The target is the N-terminal region of replication initiator protein A (RepA) from Bacillota, and the binder is an 82-residue minibinder.
Target sequence: MFYKVPKALFTEEKYRSVSTDAKMLYGLLLDRMHLSAKNGWTDKQGRVYQFFTVKEARDKLRFGHEKICKLFSELERADLIVRKRQGQGKPSIIYLKKF
Starting binder sequence: ERYIAKLWYHKRTKLGYLLIYDMDGNLVDAYVFYLDDNGNVFIHALSRRDVGRVDFGDPNFEFYEFEAPLNDAMKIAISIVQ

This is the structural model for those sequences.
């Protein structure tokens, strides 16, 4: 299964520190964002969001738990996503940042 | 930190196979990828078993080898094949 990733993530200098595996994770989130938009999942500001968990990312990318956590952190540090925690037992809300 | 990247580009399928090794010769990462005309990279991570199934002897492969920091290898591979 291929992950569709904007070429700009590889060519723009500001994303140089983002690993190829993290860019693949971004592609997975971007693909899921289209489904969220189709389902009408928007916040009060009109931003499309998605619910996403480390378990789902592990299952889809077939990486271990610690690696997935590292990849999410890479995306956050690069300002490619914003992750909002919802409290105990609830999945995090993910927003993709436009680049 | 520097790595050795080996790129096999298949002229007919347009698939690139990018294998990245550390300086001790250990395979660190492997990918298959292709580019579309709309500015997208399609990527799949390969396991060691996946790599073993590729016929790198196919005469349609073009081979490239270069040294780069780990996160630069895919960028350079994309530049080579586009």
The structures and the binding effects described here are all computed, and however plausible they look, none has been measured.

Q: The binder's N40 sits in strand 4, where it rests against the target's K4. Predict the consequence of N40→L for target engagement.
A: Probably stronger engagement, so this design becomes the current lead. In the model, L40 makes only light contact with the target's K4, V5, P6 and K7. That is a broader but looser touch than N40 had, and the contacts alone do not explain the gain.

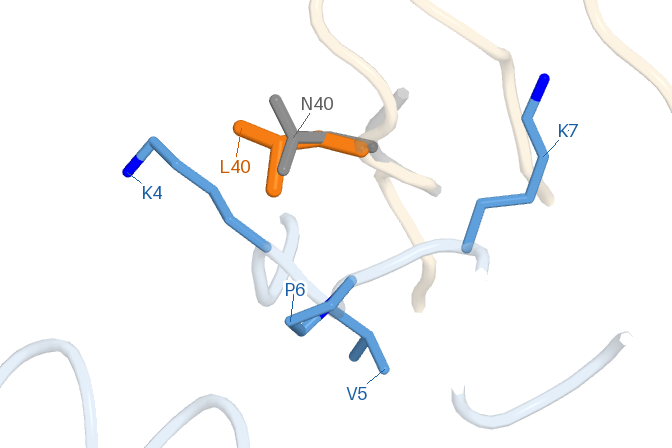
Close-up of N40→L, with the old side chain gray, the new one orange and the target's K4, V5, P6 and K7 blue. Here and below, any dashes link polar atoms that lie close in one sampled model; the text counts only contacts that most of the models share.

Q: L40 now lies lightly against the target's K4, V5, P6 and K7. Would the L40→R variant bind the target less well than the current lead?
A: Yes, far less well, by prediction, and the current lead stays. The model finds no dependable placement for this binder on the target, so R40 has no contacts to describe. A likely reason is charge: arginine is positive, and so are the nearby K4 and K7 of the target. This is a single substitution, so the predicted loss belongs to it alone.

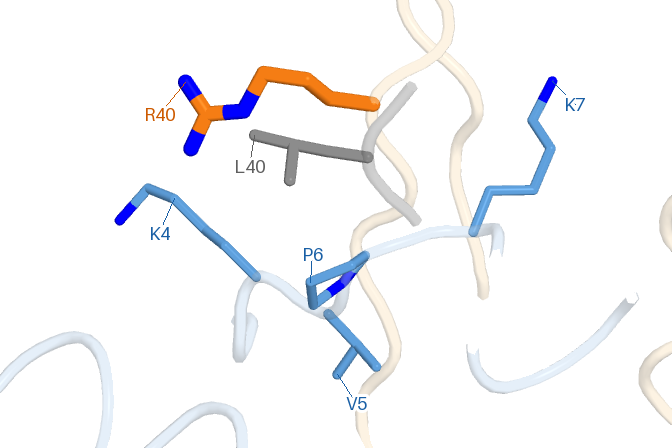
Close-up of L40→R, with the variant laid onto the earlier design's pose and the target's K4, V5, P6 and K7 drawn.

Q: Three binder residues change together. V32, in strand 3, lies against the target's F2. V41, in strand 4, pairs backbone to backbone with V5 and covers K7 and F10. I43, in the same strand, pairs with Y3 in the same way and covers M24. Is V32→M/V41→Y/I43→Y likely to be harmful to binding?
A: Yes, very harmful, according to the prediction, and the lead is unchanged. The binder no longer has a trustworthy position on the target. Tyrosine is larger and more polar than valine or isoleucine, so two of them in strand 4 may not fit, but the three substitutions cannot be judged separately.

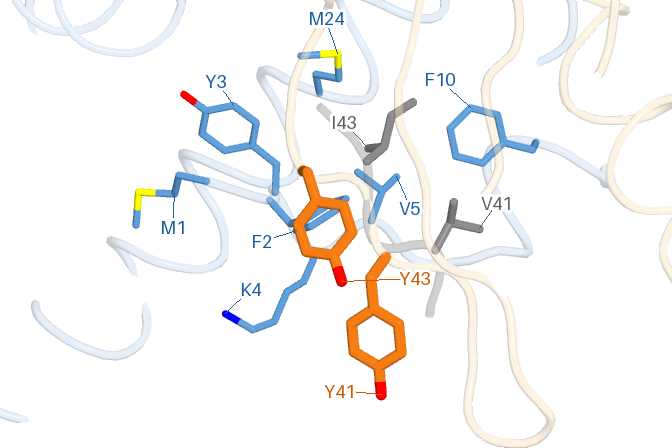
Close-up of I43→Y and V41→Y, with the variant laid onto the earlier design's pose and the target's M1, F2, Y3, K4, V5, F10 and M24 drawn.

Q: The binder's D29, in strand 3, sits near the target's D21, acid beside acid. L40 touches K4, V5, P6 and K7 lightly. H44, in strand 4, hydrogen-bonds to the backbone of M1 and rests on M1 and F2. Consider D29→K/L40→N/H44→N. Does it raise, lower, or preserve binding to the target?
A: It raises predicted binding, and this design becomes the current lead. K29 forms a salt bridge with the target's D21, though it also lies near the positive K67. N40 is back against K4, and N44 keeps the hydrogen bond to the backbone of M1 while resting on M1 and Y3. Replacing a repulsion with an attraction at position 29 is a plausible contributor, but the gain belongs to the trio.

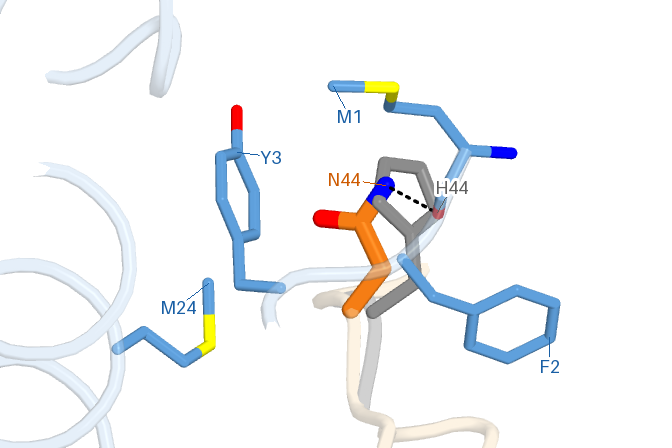
Close-up of H44→N, with the target's M1, F2, Y3 and M24 drawn.

Q: K29 holds its salt bridge with the target's D21, Y34 in strand 3 lies against F2, and P69, in a loop, only grazes R16. Could K29→N/Y34→F/P69→W boost the binder's affinity for the target?
A: Probably not; predicted binding stays level, and the lead is kept. N29 has just a faint contact with D21, F34 still covers F2, and W69 grazes R16 much as proline did. Phenylalanine keeps the aromatic ring of tyrosine, which may be why F2 stays covered. Losing the salt bridge has no visible cost in this combination.

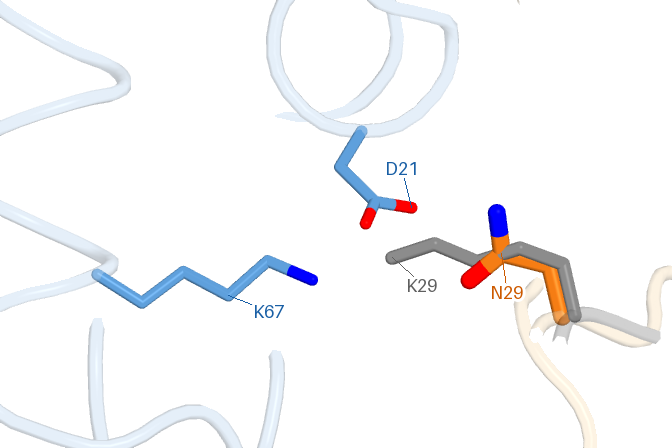
Close-up of K29→N, with the target's D21 and K67 drawn.

Q: N40 rests on the target's K4. V41 pairs with the backbone of V5 and covers K7 and F10. I78, in helix 2, also lies over K7 and F10. Would the N40→Y/V41→Y/I78→P variant bind the target weaker than the current lead, or stronger?
A: Weaker, most likely, and by a wide margin, so the lead stands. The predicted complex has no reliable arrangement. Proline is a poor fit inside a helix, which makes I78→P a reasonable suspect, but the two tyrosines arrive with it and the blame cannot be divided.

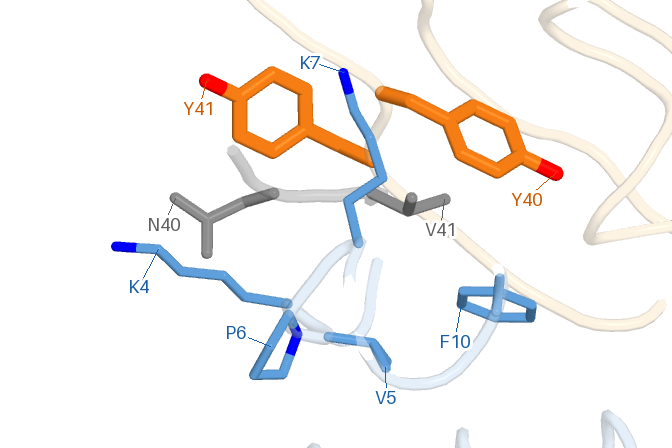
Close-up of V41→Y and N40→Y, with the variant laid onto the earlier design's pose and the target's K4, V5, P6, K7 and F10 drawn.

Q: Y34 covers the target's F2. I43 pairs with the backbone of Y3 and covers M24. K75, in helix 2, lies along F10 and T11. Predict the consequence of Y34→W/I43→G/K75→E for target engagement.
A: Probably much weaker engagement, with the lead unchanged. W34 still covers F2, and G43 keeps its backbone pairing with Y3 but no longer reaches M24. E75 keeps F10 and loses T11. Elsewhere, the binder's G39 gives up its backbone hydrogen bond with K7, while N38 gains one. Glycine has no side chain to cover M24, a likely part of the loss, though not separable from the rest.

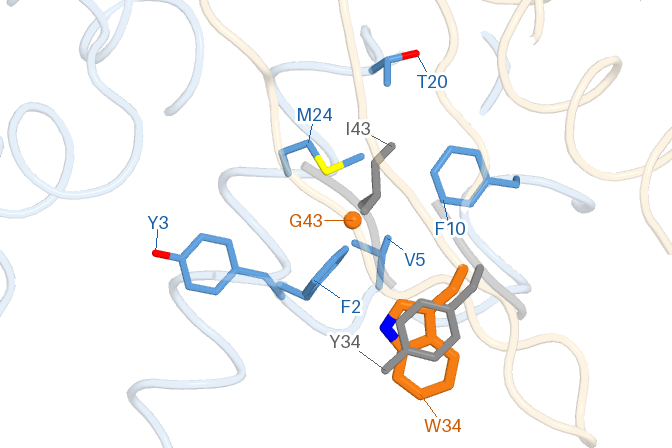
Close-up of I43→G and Y34→W, with the target's F2, Y3, V5, F10, T20 and M24 drawn.

Q: K29 bridges to the target's D21. N44 hydrogen-bonds to the backbone of M1 and rests on M1 and Y3. N71, in helix 2, hydrogen-bonds to the backbone of R16 and S17. Would the K29→N/N44→W/N71→F variant bind the target less well than the current lead?
A: Yes, far less well, in the model's estimate, and the lead remains. W44 spreads over M1, F2, Y3 and R62, and F71 lies against S17 and S19, but the hydrogen bonds made by both asparagines are gone. Phenylalanine's side chain cannot hydrogen-bond as asparagine's does, so lost polar contacts may outweigh the added surface. The combination leaves the shares unsettled.

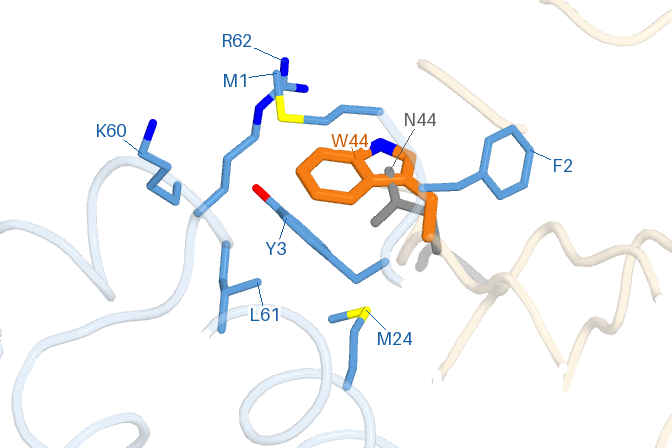
Close-up of N44→W, with the target's M1, F2, Y3, M24, K60, L61 and R62 drawn.

Q: F42, in the middle of strand 4, covers the target's F2 and K4. Its neighbor I43 pairs with Y3 and covers M24, and K75 lies along F10 and T11. Is F42→P/I43→S/K75→F likely to be harmful to binding?
A: Yes, severely harmful, by prediction, and the lead holds. No believable pose emerges, so there are no new contacts to read. Swapping greasy isoleucine for small, polar serine probably suits M24 poorly, but any of the three substitutions could be responsible.

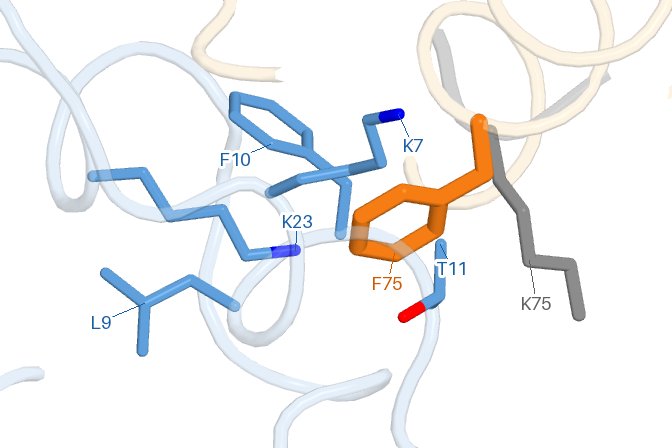
Close-up of K75→F, with the variant laid onto the earlier design's pose and the target's K7, L9, F10, T11 and K23 drawn.

Q: F33, in strand 3, makes slight contact with the target's F2. I43 pairs with Y3 and covers M24. D72, in helix 2, forms a salt bridge with R16. Consider F33→R/I43→V/D72→N. Does it raise, lower, or preserve binding to the target?
A: It lowers predicted binding sharply, and the lead is retained. The model cannot place the binder with any certainty. Asparagine has no charge to offer R16, so a lost salt bridge may contribute, but this design does not isolate it.

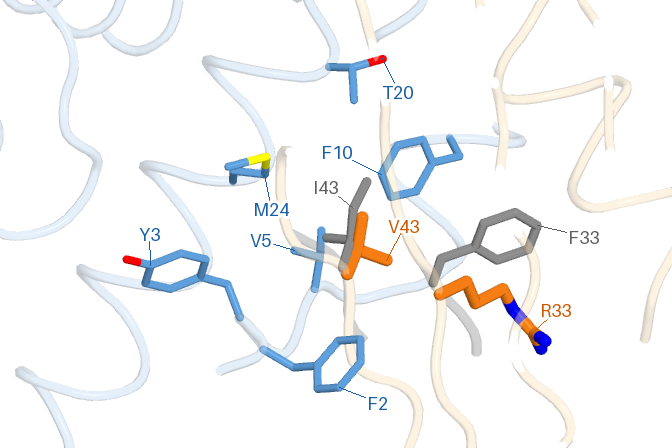
Close-up of I43→V and F33→R, with the variant laid onto the earlier design's pose and the target's F2, Y3, V5, F10, T20 and M24 drawn.

Q: G39, in a loop, forms a backbone-to-backbone hydrogen bond with the target's K7. Could G39→F boost the binder's affinity for the target?
A: Probably not; binding is expected to stay about level, and the lead does not change. F39 keeps the same bond with K7, while the binder's N44 loses its contact with M1 and I78 its contact with K7. The bond runs through the backbone, so it probably depends little on which side chain sits there.

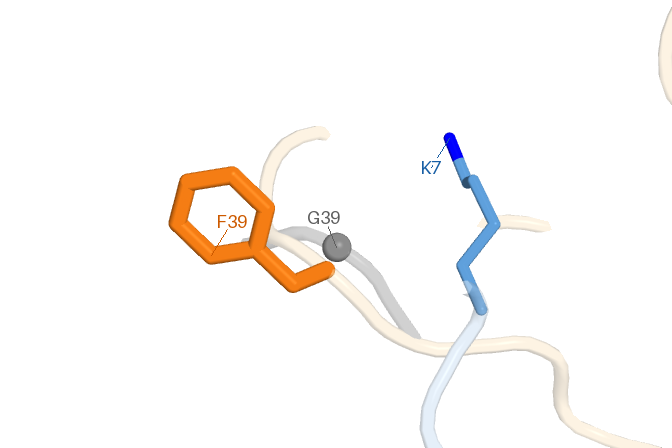
Close-up of G39→F, with the target's K7 drawn.

Q: V32 lies against the target's F2, N40 against K4, and V41 pairs with V5 while covering K7 and F10. Would the V32→W/N40→V/V41→W variant bind the target weaker than the current lead, or stronger?
A: Much weaker, most likely, so the lead stays in place. Curiously, all three new residues keep the contacts of the old ones. The losses are elsewhere: G39 drops its backbone bond with K7, D72 its packing against R16, and K75 its contact with T11. Two bulky tryptophans may crowd the interface, but the contacts do not fully explain so large a drop.

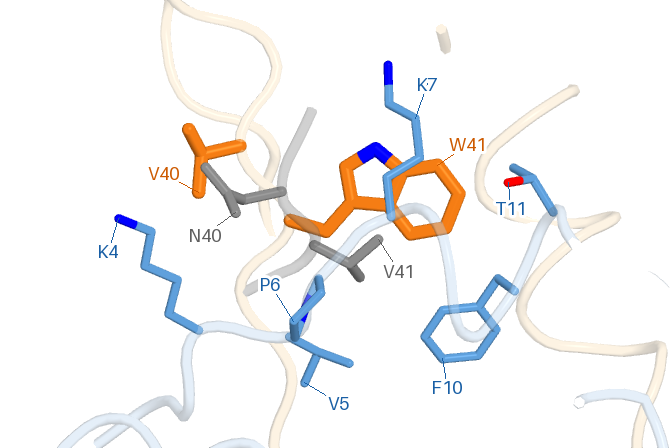
Close-up of V41→W and N40→V, with the target's K4, V5, P6, K7, F10 and T11 drawn.

Q: F42 covers the target's F2 and K4. Predict the consequence of F42→L, made alone, for target engagement.
A: Probably no real change in engagement, and the lead is kept. L42 still covers both F2 and K4, although N44 loses its contact with M1. Leucine is also hydrophobic, which probably lets it do the same job without the ring.

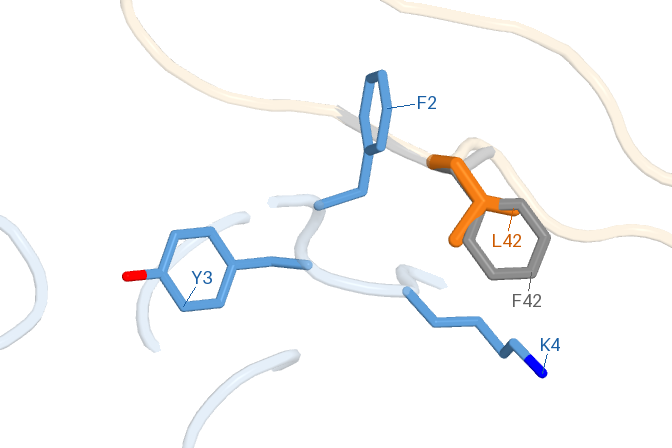
Close-up of F42→L, with the target's F2, Y3 and K4 drawn.

Q: I4, in strand 1, has no lasting contact with the target. F42 covers F2 and K4, and I78 lies over K7 and F10. Would the I4→Y/F42→H/I78→E variant bind the target less well than the current lead?
A: Yes, far less well, as modelled, and the lead survives. The binder has no credible placement. Two of the changes put polar side chains where hydrophobic ones covered the target, a likely handicap beside F2 and F10, though the three effects remain tangled.

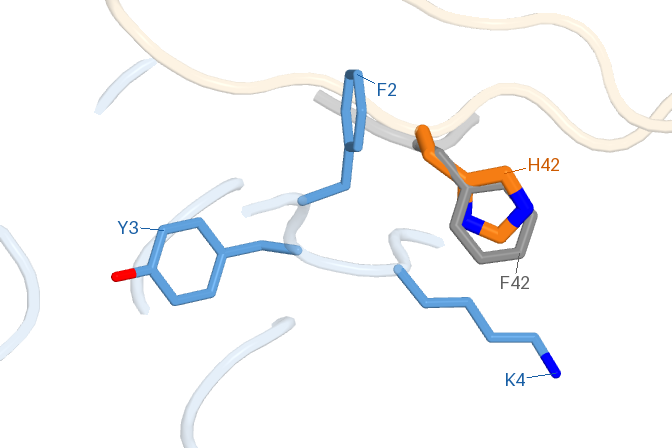
Close-up of F42→H, with the variant laid onto the earlier design's pose and the target's F2, Y3 and K4 drawn.

Q: V32 covers the target's F2, D72 forms its salt bridge with R16, and Q82, in a loop near the end of the chain, hydrogen-bonds to K7. Is V32→T/D72→P/Q82→S likely to be harmful to binding?
A: Yes, strongly harmful, the prediction says, and the lead is unchanged. The binder shifts on the target, and none of the three new residues keeps a steady contact. Y31 and A45 also come away from M24. Proline cannot replace the charge that D72 offers R16, one likely factor among three.

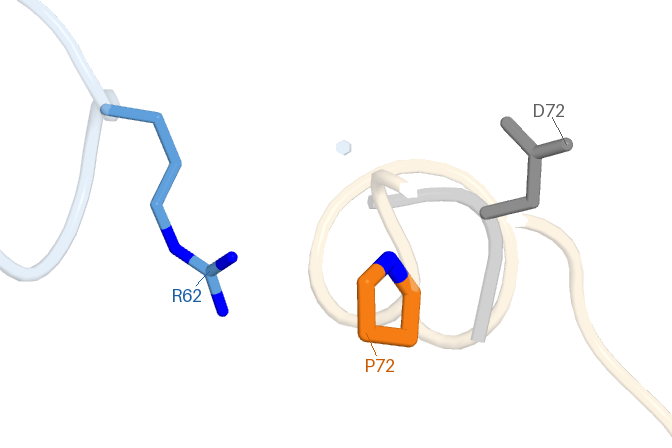
Close-up of D72→P, with the old binder laid onto the new pose and the target's R62 drawn.

Q: D50, in helix 1, has no steady contact with the target. Consider D50→E. Does it raise, lower, or preserve binding to the target?
A: It roughly preserves predicted binding, and the lead stays. The longer E50 forms a salt bridge with the target's R62, and the backbone of A45 gains a hydrogen bond to the same residue, while N44 loses its contact with M1. The contacts do not show why the new bridge brings no gain.

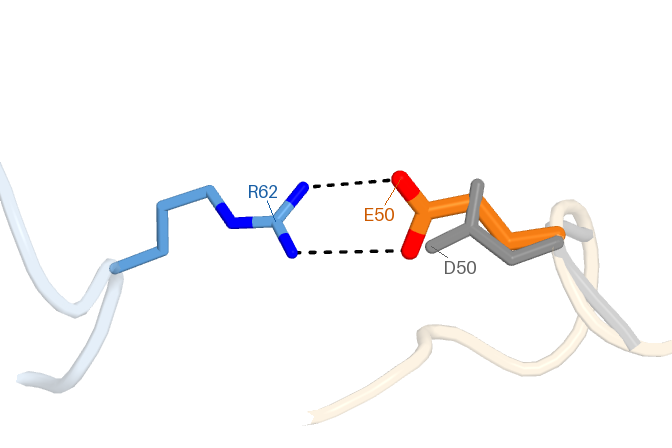
Close-up of D50→E, with the target's R62 drawn.

Q: P69 only brushes the target's R16. Could P69→E boost the binder's affinity for the target?
A: Probably not; binding likely stays level, and the lead is kept. E69 does form a salt bridge with R16, as opposite charges would suggest. The binder's D72 already pairs with that arginine, so a second acid may add little.

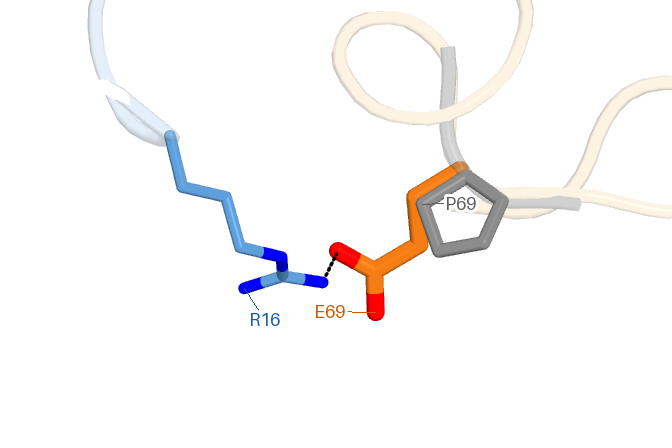
Close-up of P69→E, with the target's R16 drawn.

Q: K29 bridges to the target's D21, F42 covers F2 and K4, and A45, in strand 4, touches M24. Would the K29→D/F42→E/A45→P variant bind the target weaker than the current lead, or stronger?
A: Weaker, most likely, and by a large margin, leaving the lead as it is. No secure pose is predicted. D29 would bring back an acid near D21, and E42 would set a charge against F2; both are plausible faults, neither of them isolated.

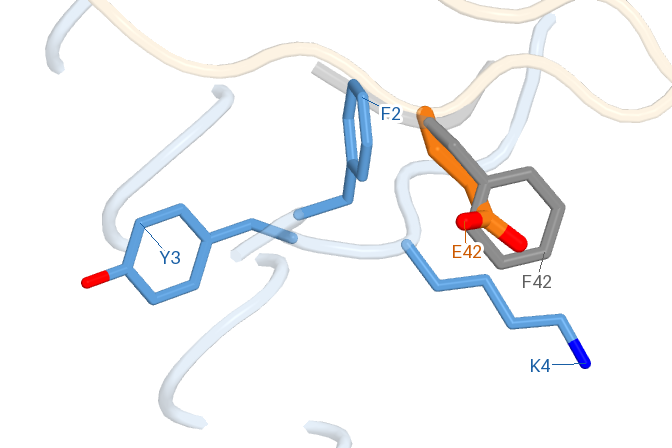
Close-up of F42→E, with the variant laid onto the earlier design's pose and the target's F2, Y3 and K4 drawn.

Q: N40 rests on the target's K4, M74 in helix 2 covers F10, and Q82 hydrogen-bonds to K7. Predict the consequence of N40→D/M74→E/Q82→M for target engagement.
A: Probably weaker engagement, a plain loss rather than a collapse, and the lead remains. D40 gains a salt bridge with K4 and a hydrogen bond to the backbone of K7. Against that, E74 leaves F10 for T20, M82 has no steady contact, and K29 loses its bridge to D21. Trading hydrophobic methionine for charged glutamate probably costs cover over F10, but the design does not separate the three.

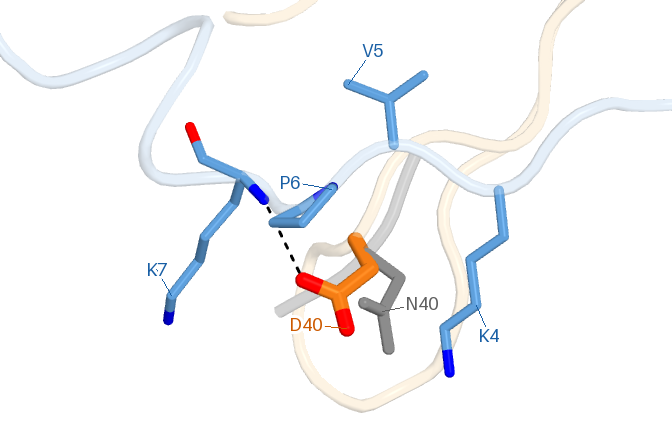
Close-up of N40→D, with the target's K4, V5, P6 and K7 drawn.

Q: Which design finishes as the overall best?
A: The one carrying D29→K and H44→N relative to the start, with position 40 back to its original asparagine. It is predicted to bind far better than the starting design.
Final binder sequence: ERYIAKLWYHKRTKLGYLLIYDMDGNLVKAYVFYLDDNGNVFINALSRRDVGRVDFGDPNFEFYEFEAPLNDAMKIAISIVQ

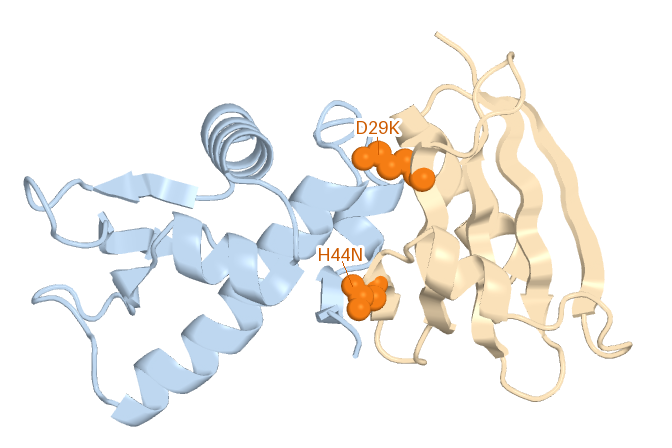
The whole final complex, with the target pale blue, the binder pale orange and the side chains that differ from the start shown as orange spheres.

Q: What does this target want from a binder?
A: The predictions favor a hydrophobic strand 4 laid along the target's M1 to K7. V41 and I43 pair with the backbones of V5 and Y3 and cover F10 and M24; every replacement tried at either falls in a much weaker combination, so keeping them aliphatic is the cautious choice. Position 42 needs a hydrophobic side chain: leucine serves as well as phenylalanine, while proline, histidine and glutamate appear only in failing groups. Position 44 suits a side chain that hydrogen-bonds to the backbone of M1, as asparagine and histidine both do.

At position 40, asparagine and leucine both work, and arginine is the clearest thing to avoid, since it fails alone beside K4 and K7. At position 29, near D21, lysine or a neutral asparagine looks safer than an acid. In strand 3, V32 and Y34 cover F2, and phenylalanine is tolerated at 34.

On helix 2, the predictions favor keeping N71 and D72 for R16 and S17, and M74, K75 and I78 over F10. Changes there, and at Q82, come only in weaker combinations, so their separate costs are unknown. Positions 39, 50 and 69 accept the single substitutions tried, but new salt bridges from 50 and 69 bring no predicted gain. An added contact, then, is not by itself a reason to expect tighter binding.